This site asks a binder to cover an exposed nonpolar surface while accommodating the charges around it. On the target, an actinomycete antibiotic biosynthesis monooxygenase, a helix displays leucines, alanines and prolines among glutamates, with an arginine-bearing strand and a loop alongside. The binder was an 86-residue helical miniprotein. All structures and outcomes here are computed predictions, not laboratory measurements.

Target sequence: MQTSMRVRGQLVCRTPEELATVLEALPLHAELTRKEPGCVSFEVSRTEDPYVFDVDEVFVDASAYELHRQRLAASEWGRRTAGVERRYAVEESTHTDG

Starting binder: GERESESEEEREELREELRELEKVVREYQSSAGDISRRFLRLIRRFYSLAPRLPPDDIDLLAEALAAAFSQFLDRVARIRRRRRRR

Predicted complex (target, then binder):
Amino acid sequence: MQTSMRVRGQLVCRTPEELATVLEALPLHAELTRKEPGCVSFEVSRTEDPYVFDVDEVFVDASAYELHRQRLAASEWGRRTAGVERRYAVEESTHTDG
Amino acid sequence: GERESESEEEREELREELRELEKVVREYQSSAGDISRRFLRLIRRFYSLAPRLPPDDIDLLAEALAAAFSQFLDRVARIRRRRRRR
């Protein structure tokens, strides 16, 4: 039995410095996240507010999500964007082999 | 050849624009310390990022930089007015 994890929400920049940081660092962060073995998808899109980014991530299970969280905590992305507001919701979905 | 020469001219223009902006910021540095340093760093980041960004994101950062610069100048003007009154 597997429980997939989906993270949806917004990354909200408040300053030009935060915006520049996200624009600079997000491409590599997205690339590394998509290369994680347990990452099913990682999508970032723009909103009508140019300082706000929609984020939608899916991981195969809770263990994959936890490994992703550990990588973030140790990463330049994690350090440089620690002050950027995150409005995230984490959803679990159970999949049963049939 | 000609394409390389045109690209080099564009890079030289970018560097010259950065030097001019740095010059303005440095002239006000003694009057607005922390703000000058933050603005200078943001300018440098902008010119480093711009070649790698889509046009809409270049425009976005340029608008943000212009707004930051306006606030910098307003702050310097307030400092200069107070100094004249003393």

At the start, the binder's second helix ran along the target's Pro16 to Glu24, with binder Arg38 and Arg45 forming salt bridges to target Glu17 and Glu24. Its third helix lay alongside, reaching the target's Arg46 and Pro50. All changes below are in the binder.

## Variant 1: L61K

L61K replaced a third-helix leucine that rested against the target's Leu19, Ala20 and Leu23. Predicted affinity fell. The variant could not be placed reliably on the target, probably because a charged amine is costly to bury against purely hydrocarbon side chains.

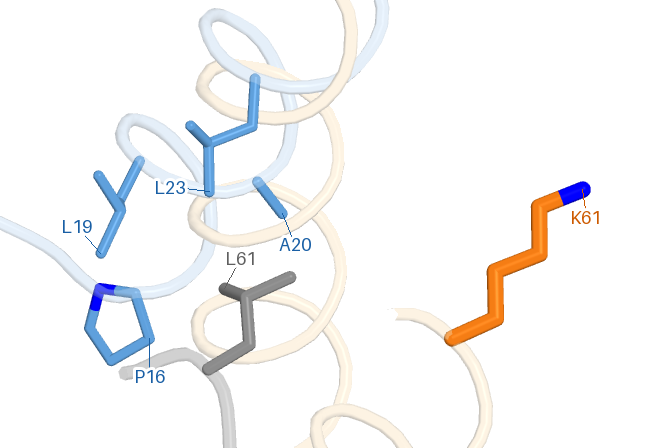
L61K near target Pro16, Leu19, Ala20 and Leu23, with the old side chain gray, the new one orange and target residues blue. Here and below, any dashes link polar atoms that lie close in one sampled model; a bond that most other predictions lack is treated as absent in the text.

## Variant 2: L61P

L61P put proline in place of the same leucine, over target Leu19, Ala20 and Leu23. This was predicted to be harmful, and the binding mode became uncertain. Proline is nonpolar, but it lacks leucine's reach and cannot donate a helical backbone hydrogen bond, so both packing and helix may have suffered.

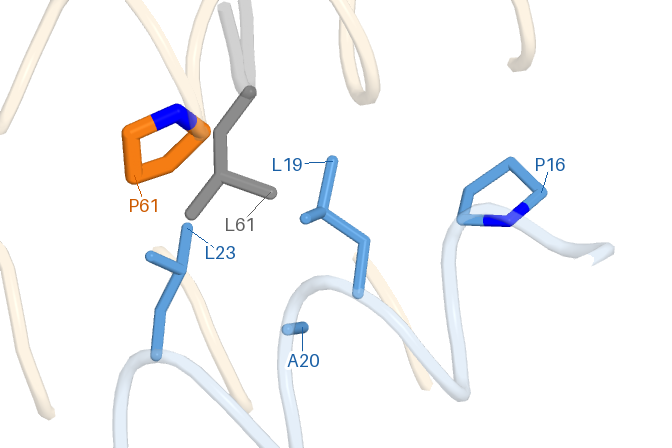
L61P with target Pro16, Leu19, Ala20 and Leu23.

## Variant 3: L49V and L60K

L49V shortened a second-helix leucine touching the target's Ala20 and Glu24, while L60K replaced a third-helix leucine touching its Leu19 and Pro50. The pair came out behind in the prediction, without a dependable placement. Valine's shorter reach or lysine's charge could be responsible.

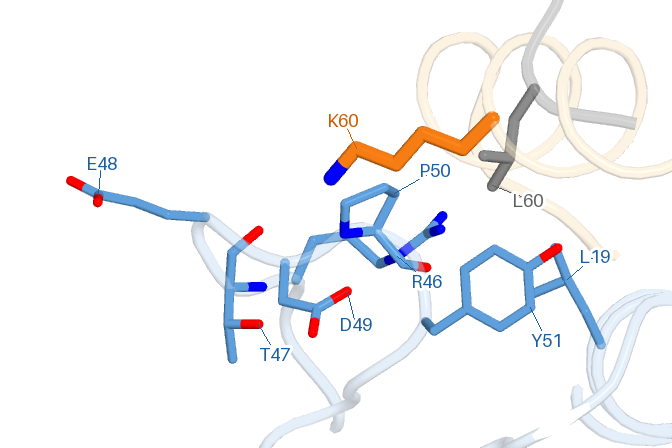
L60K near target Leu19, Arg46 and Pro50.

## Variant 4: L49P

L49P changed only the leucine lying against target Ala20 and Glu24. The prediction was that this would be deleterious. No clear binding mode emerged, plausibly because proline both withdrew nonpolar surface and distorted the end of the second helix.

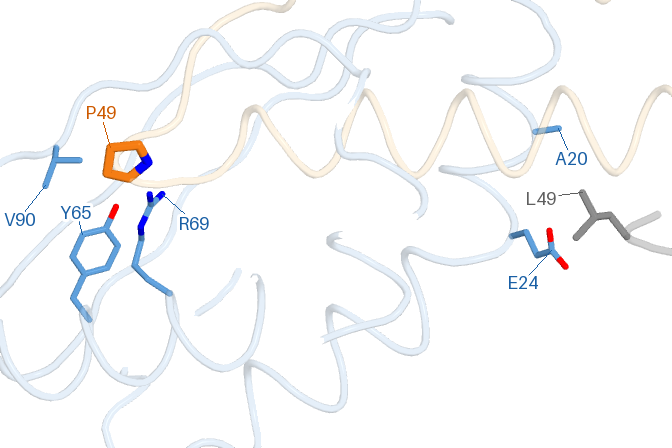
L49P overlaid on the earlier design's pose, with target residues including Ala20 and Glu24.

## Variant 5: L49N and L53R

L49N again replaced the leucine over target Ala20 and Glu24, and L53R replaced a loop leucine that grazed target Leu23. Together they lowered predicted affinity and left the placement unresolved. Either polar residue might be at fault, though every replacement of binder Leu49 so far had reduced its nonpolar reach.

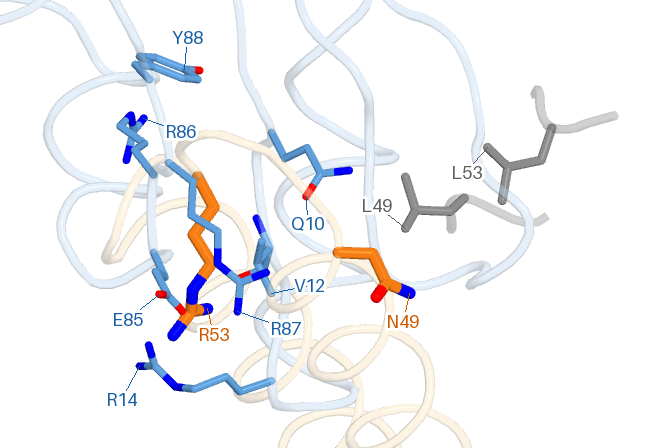
L49N and L53R overlaid on the earlier design's pose, with target residues including Gln10, Arg14 and Arg87.

## Variant 6: R52Q and A64V

R52Q replaced a second-helix arginine that brushed the target's Glu24, and A64V enlarged a third-helix alanine touching its Pro16. This variant came out ahead in the prediction and became the running best.

Binder Gln52 made no lasting contact, whereas Val64 met target Leu19, Pro50 and Tyr51. Binder Leu49 picked up target Leu23, while binder Asp57 and Leu60 let go of target Leu23 and Leu19, respectively. Better filling of a nonpolar gap by valine is a reasonable explanation, but neither change was tested alone.

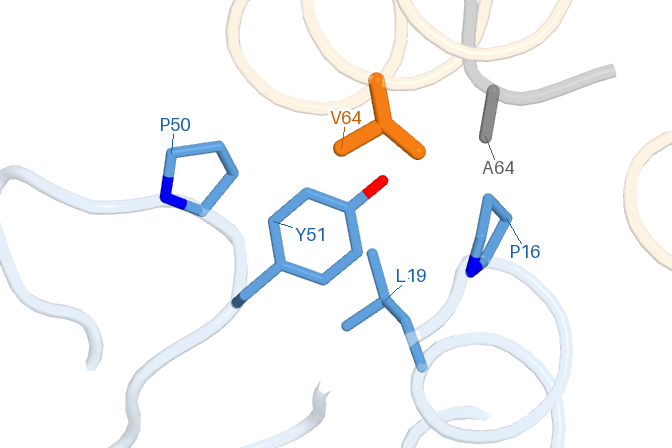
A64V with target Pro16, Leu19, Pro50 and Tyr51.

## Variant 7: D57F

D57F replaced a third-helix aspartate that formed a salt bridge with the target's Arg46. Predicted affinity rose sharply, and this became the running best, retaining R52Q and A64V.

The binder shifted, and its Phe57 settled against target Leu26, Pro27 and Ala30. Binder Arg41 gained a salt bridge to target Glu17, binder Arg38 reached target Pro16, and binder Leu42 traded target Glu17 for Leu19. Covering more nonpolar surface, together with this reseating, apparently outweighed the loss of the aspartate's ion pair.

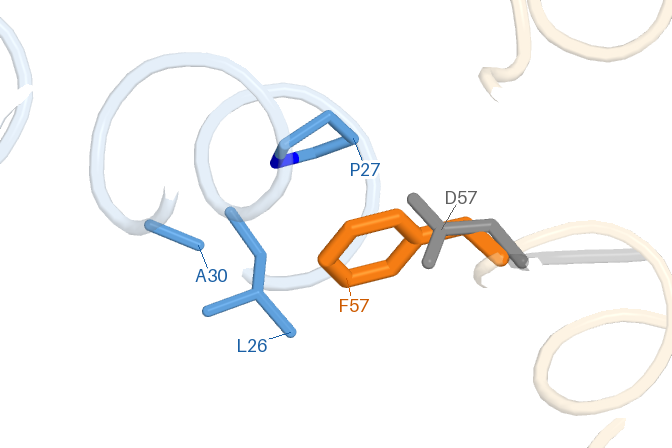
D57F with target Leu26, Pro27 and Ala30.

## Variant 8: L53V

L53V trimmed the loop leucine, which now only grazed the target's Pro27. It was predicted to be strongly deleterious, with no reliable placement. So slight a contact does not explain this; the leucine may help shape the turn between the binder's helices.

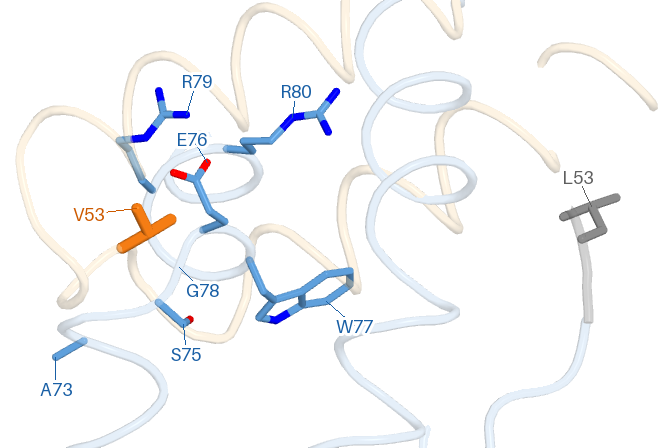
L53V overlaid on the earlier design's pose, with target residues including Glu76, Trp77 and Arg80.

## Variant 9: E12R and L60M

E12R reversed a first-helix charge with no stable target contact, and L60M replaced a leucine now lying against the target's Arg46. The variant fell behind in the prediction.

Binder Arg12 stayed off the target, while Met60 touched target Arg46, Pro50 and Phe53. However, the binder moved and lost the second-helix contacts that had arrived with D57F, including its Arg41 bridge to target Glu17. Local gains may have come at the expense of overall fit, though either change could have caused the shift.

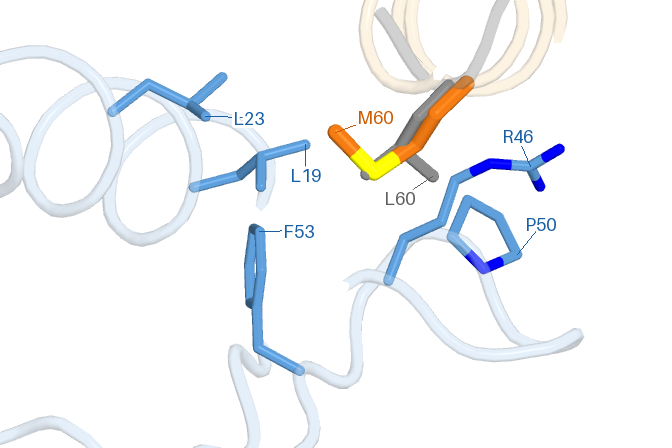
L60M with target Leu19, Leu23, Arg46, Pro50 and Phe53.

## Variant 10: L53V and P54D

L53V returned alongside P54D, altering a loop whose leucine brushed target Pro27 and whose proline sat against it. Predicted affinity dropped. Neither new residue held the target, binder Phe57 met target Leu23 and Arg46 in a shifted pose, and the same second-helix contacts vanished. The original loop probably helps position the helices, although the contacts do not explain why the pair was predicted to cost less than L53V alone.

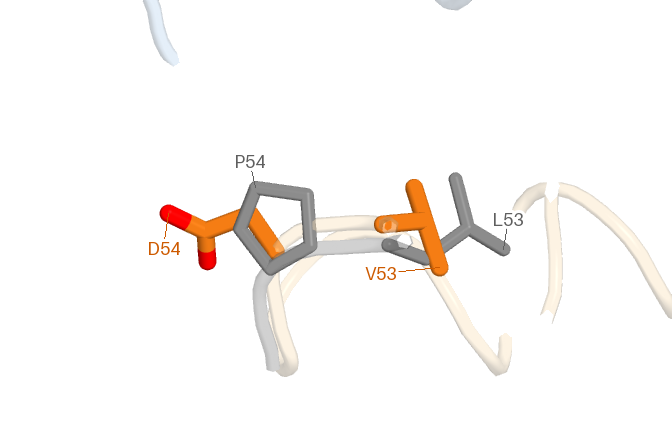
P54D and L53V, with no target residue near enough to draw.

## Variant 11: D34R

D34R reversed the charge of a second-helix aspartate that had no persistent target contact. The change was predicted to be harmful. The new arginine made no lasting contact either, yet the binder shifted and again lost those second-helix contacts. The effect was presumably indirect, perhaps through repulsion within an already arginine-rich helix.

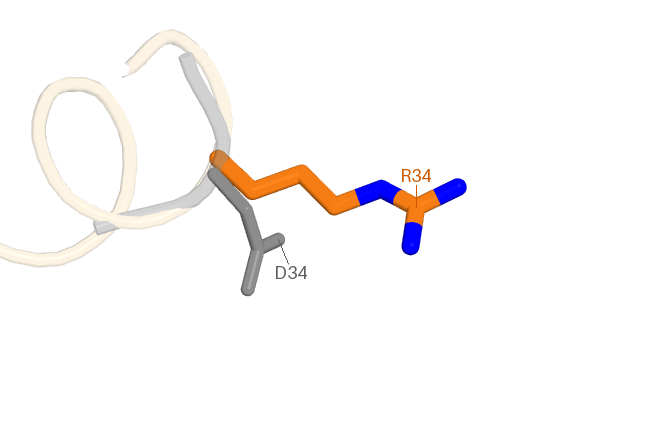
D34R, with no target residue within drawing range.

## Variant 12: S30G and D56Q

S30G replaced a first-helix serine that did not engage the target, and D56Q neutralized a third-helix aspartate paired with the target's Arg34. The combination was predicted to be neutral, and the running best was kept. Binder Gly30 stayed clear, and Gln56 only skimmed target Arg34, suggesting that this peripheral salt bridge contributed little.

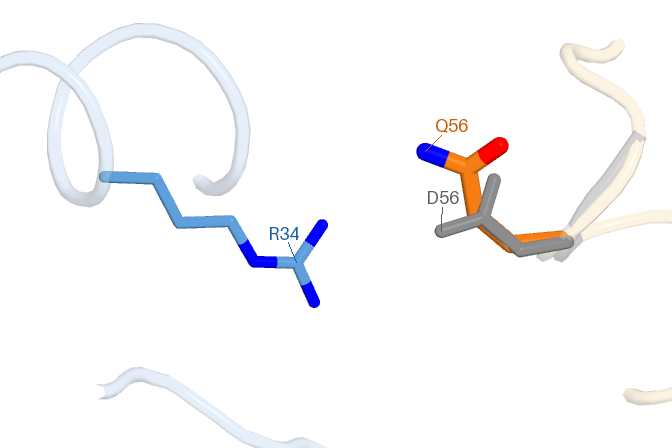
D56Q beside target Arg34.

## Variant 13: D56Y

D56Y put an aromatic ring in place of the same partner of target Arg34. It came out behind in the prediction. The tyrosine merely brushed target Thr47 and Glu48, and in the shifted pose binder Arg38 and Arg41 both lost their bridges to target Glu17. Since glutamine had been tolerated, the ring's bulk is a likelier cause than the missing charge.

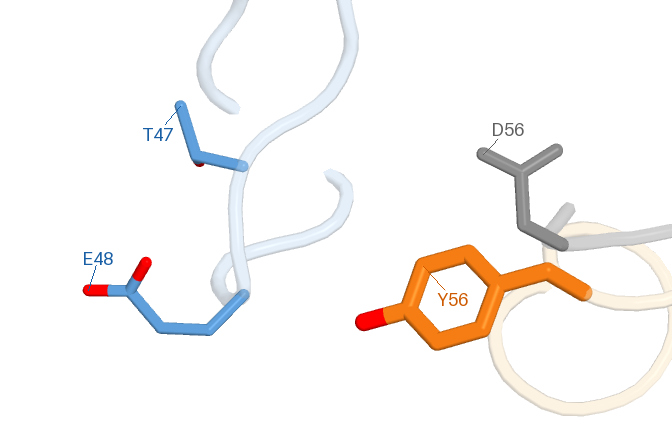
D56Y near target Thr47 and Glu48.

## Variant 14: F46E and D56E

F46E replaced a second-helix phenylalanine covering the target's Leu19, Ala20 and Leu23, while D56E lengthened the aspartate paired with its Arg34. Predicted affinity fell steeply, and no trustworthy placement remained. Burying a carboxylate in the nonpolar center is the likelier cause, since D56E preserved the charge, but the two were not separated.

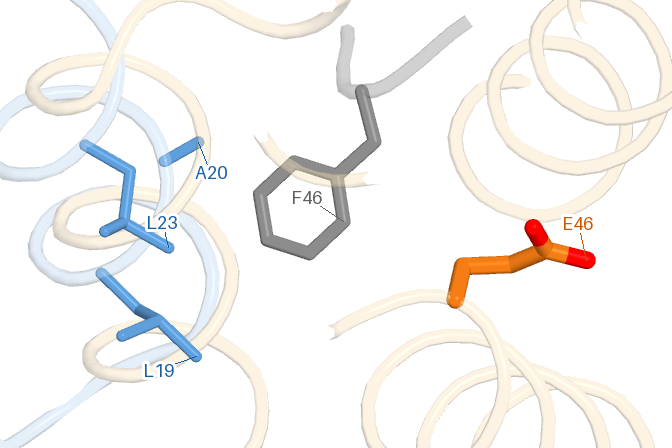
F46E with target Leu19, Ala20 and Leu23.

## Variant 15: P51E and F57E

P51E replaced a proline late in the second helix with no stable target contact, and F57E replaced the ring against target Leu26, Pro27 and Ala30. The pair was predicted to be deleterious.

Binder Glu51 stayed off the target, while Glu57 bridged to target Arg46, as the original aspartate had. The binder shifted and surrendered the second-helix contacts gained with D57F. This fits a preference for nonpolar packing at position 57, though P51E may have contributed.

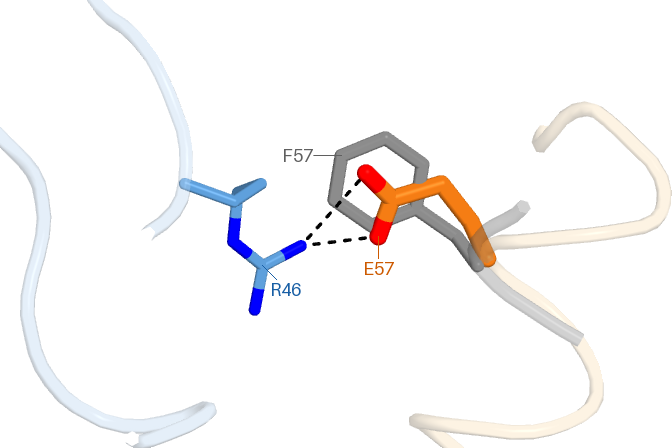
F57E beside target Arg46.

## Variant 16: R45K

R45K replaced a second-helix arginine that lay against the target's Ala20, hydrogen-bonded to its Thr21 and paired with its Glu24, close to its like-charged Arg80. The prediction put this variant far behind.

Lysine kept the salt bridge and the proximity to target Arg80, but lost the packing and the hydrogen bond. Binder Phe46 and Leu49 also released target Leu19 and Leu23, respectively. Charge alone seems insufficient here, as arginine's longer, flat guanidinium-tipped side chain can serve several partners at once.

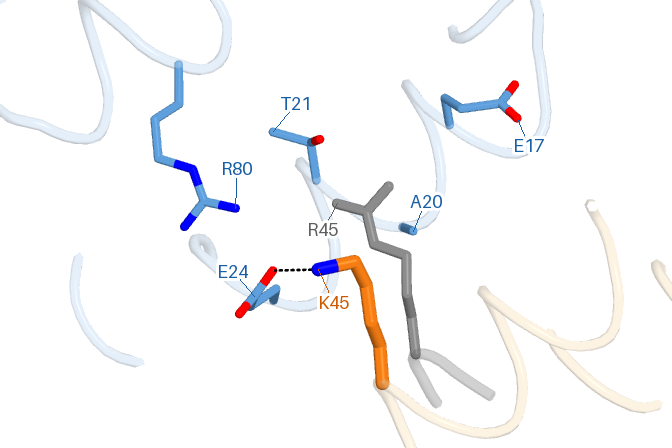
R45K with target Glu17, Ala20, Thr21, Glu24 and Arg80.

## Variant 17: R38G and R45F

R38G removed a second-helix arginine that touched target Pro16 and paired with Glu17, and R45F replaced the arginine engaging target Ala20, Thr21 and Glu24. Together they were predicted to be very harmful.

Binder Gly38 only grazed its former partners, and Phe45 leaned on target Leu23 and Glu24 without polar bonds. Binder Arg41 also lost target Glu17, and nearby nonpolar packing loosened. Leaving the target's glutamates unpaired probably mattered, though the loss cannot be divided between the changes.

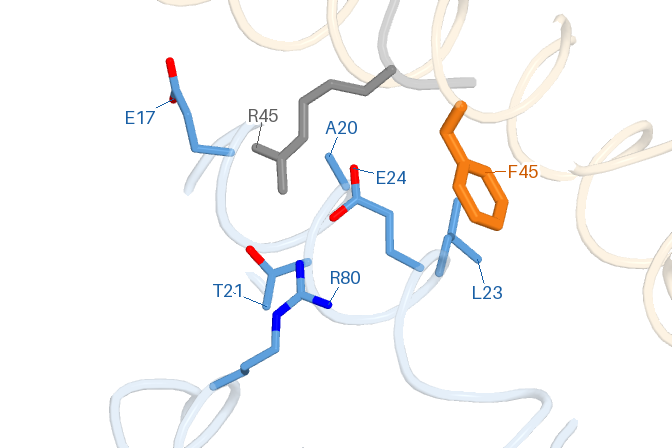
R45F with target Glu17, Ala20, Thr21, Leu23, Glu24 and Arg80.

## What the target wants

The best design was variant 7, carrying R52Q, D57F and A64V. It came out far ahead of the start in the prediction, with a confidently modelled interface.

Final binder: GERESESEEEREELREELRELEKVVREYQSSAGDISRRFLRLIRRFYSLAPQLPPDFIDLLAEVLAAAFSQFLDRVARIRRRRRRR

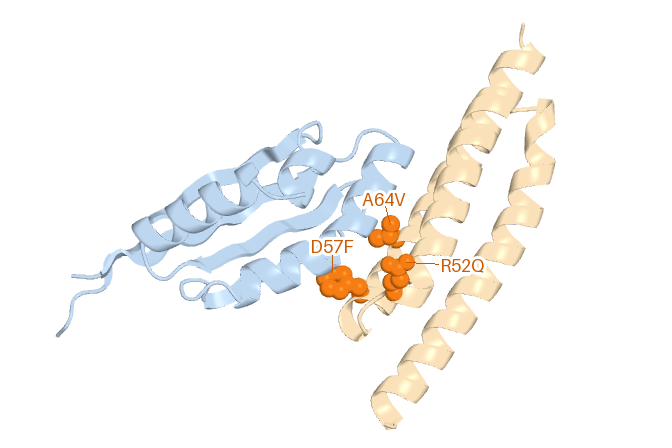
The final complex, with the target pale blue, the binder pale orange and side chains that differ from the start as orange spheres.

The predictions favor a continuous nonpolar face over the target's Leu19, Ala20 and Leu23, supplied by binder Leu42, Phe46, Leu49, Leu61 and Val64. They favor extending it with a large hydrophobic residue at binder position 57, where phenylalanine covered target Leu26, Pro27 and Ala30. Along the acidic edge they favor arginines: binder Arg38 and Arg41 for target Glu17, and especially Arg45 for target Thr21 and Glu24, where lysine was a poor substitute.

The predictions also favor keeping binder Leu53 and Pro54 in the loop, and a modest polar residue at position 56. They argue against charges in the nonpolar face, prolines in place of its helical leucines, and a bulky ring at position 56. Even a residue away from the interface, such as binder Asp34, should not be assumed free to change.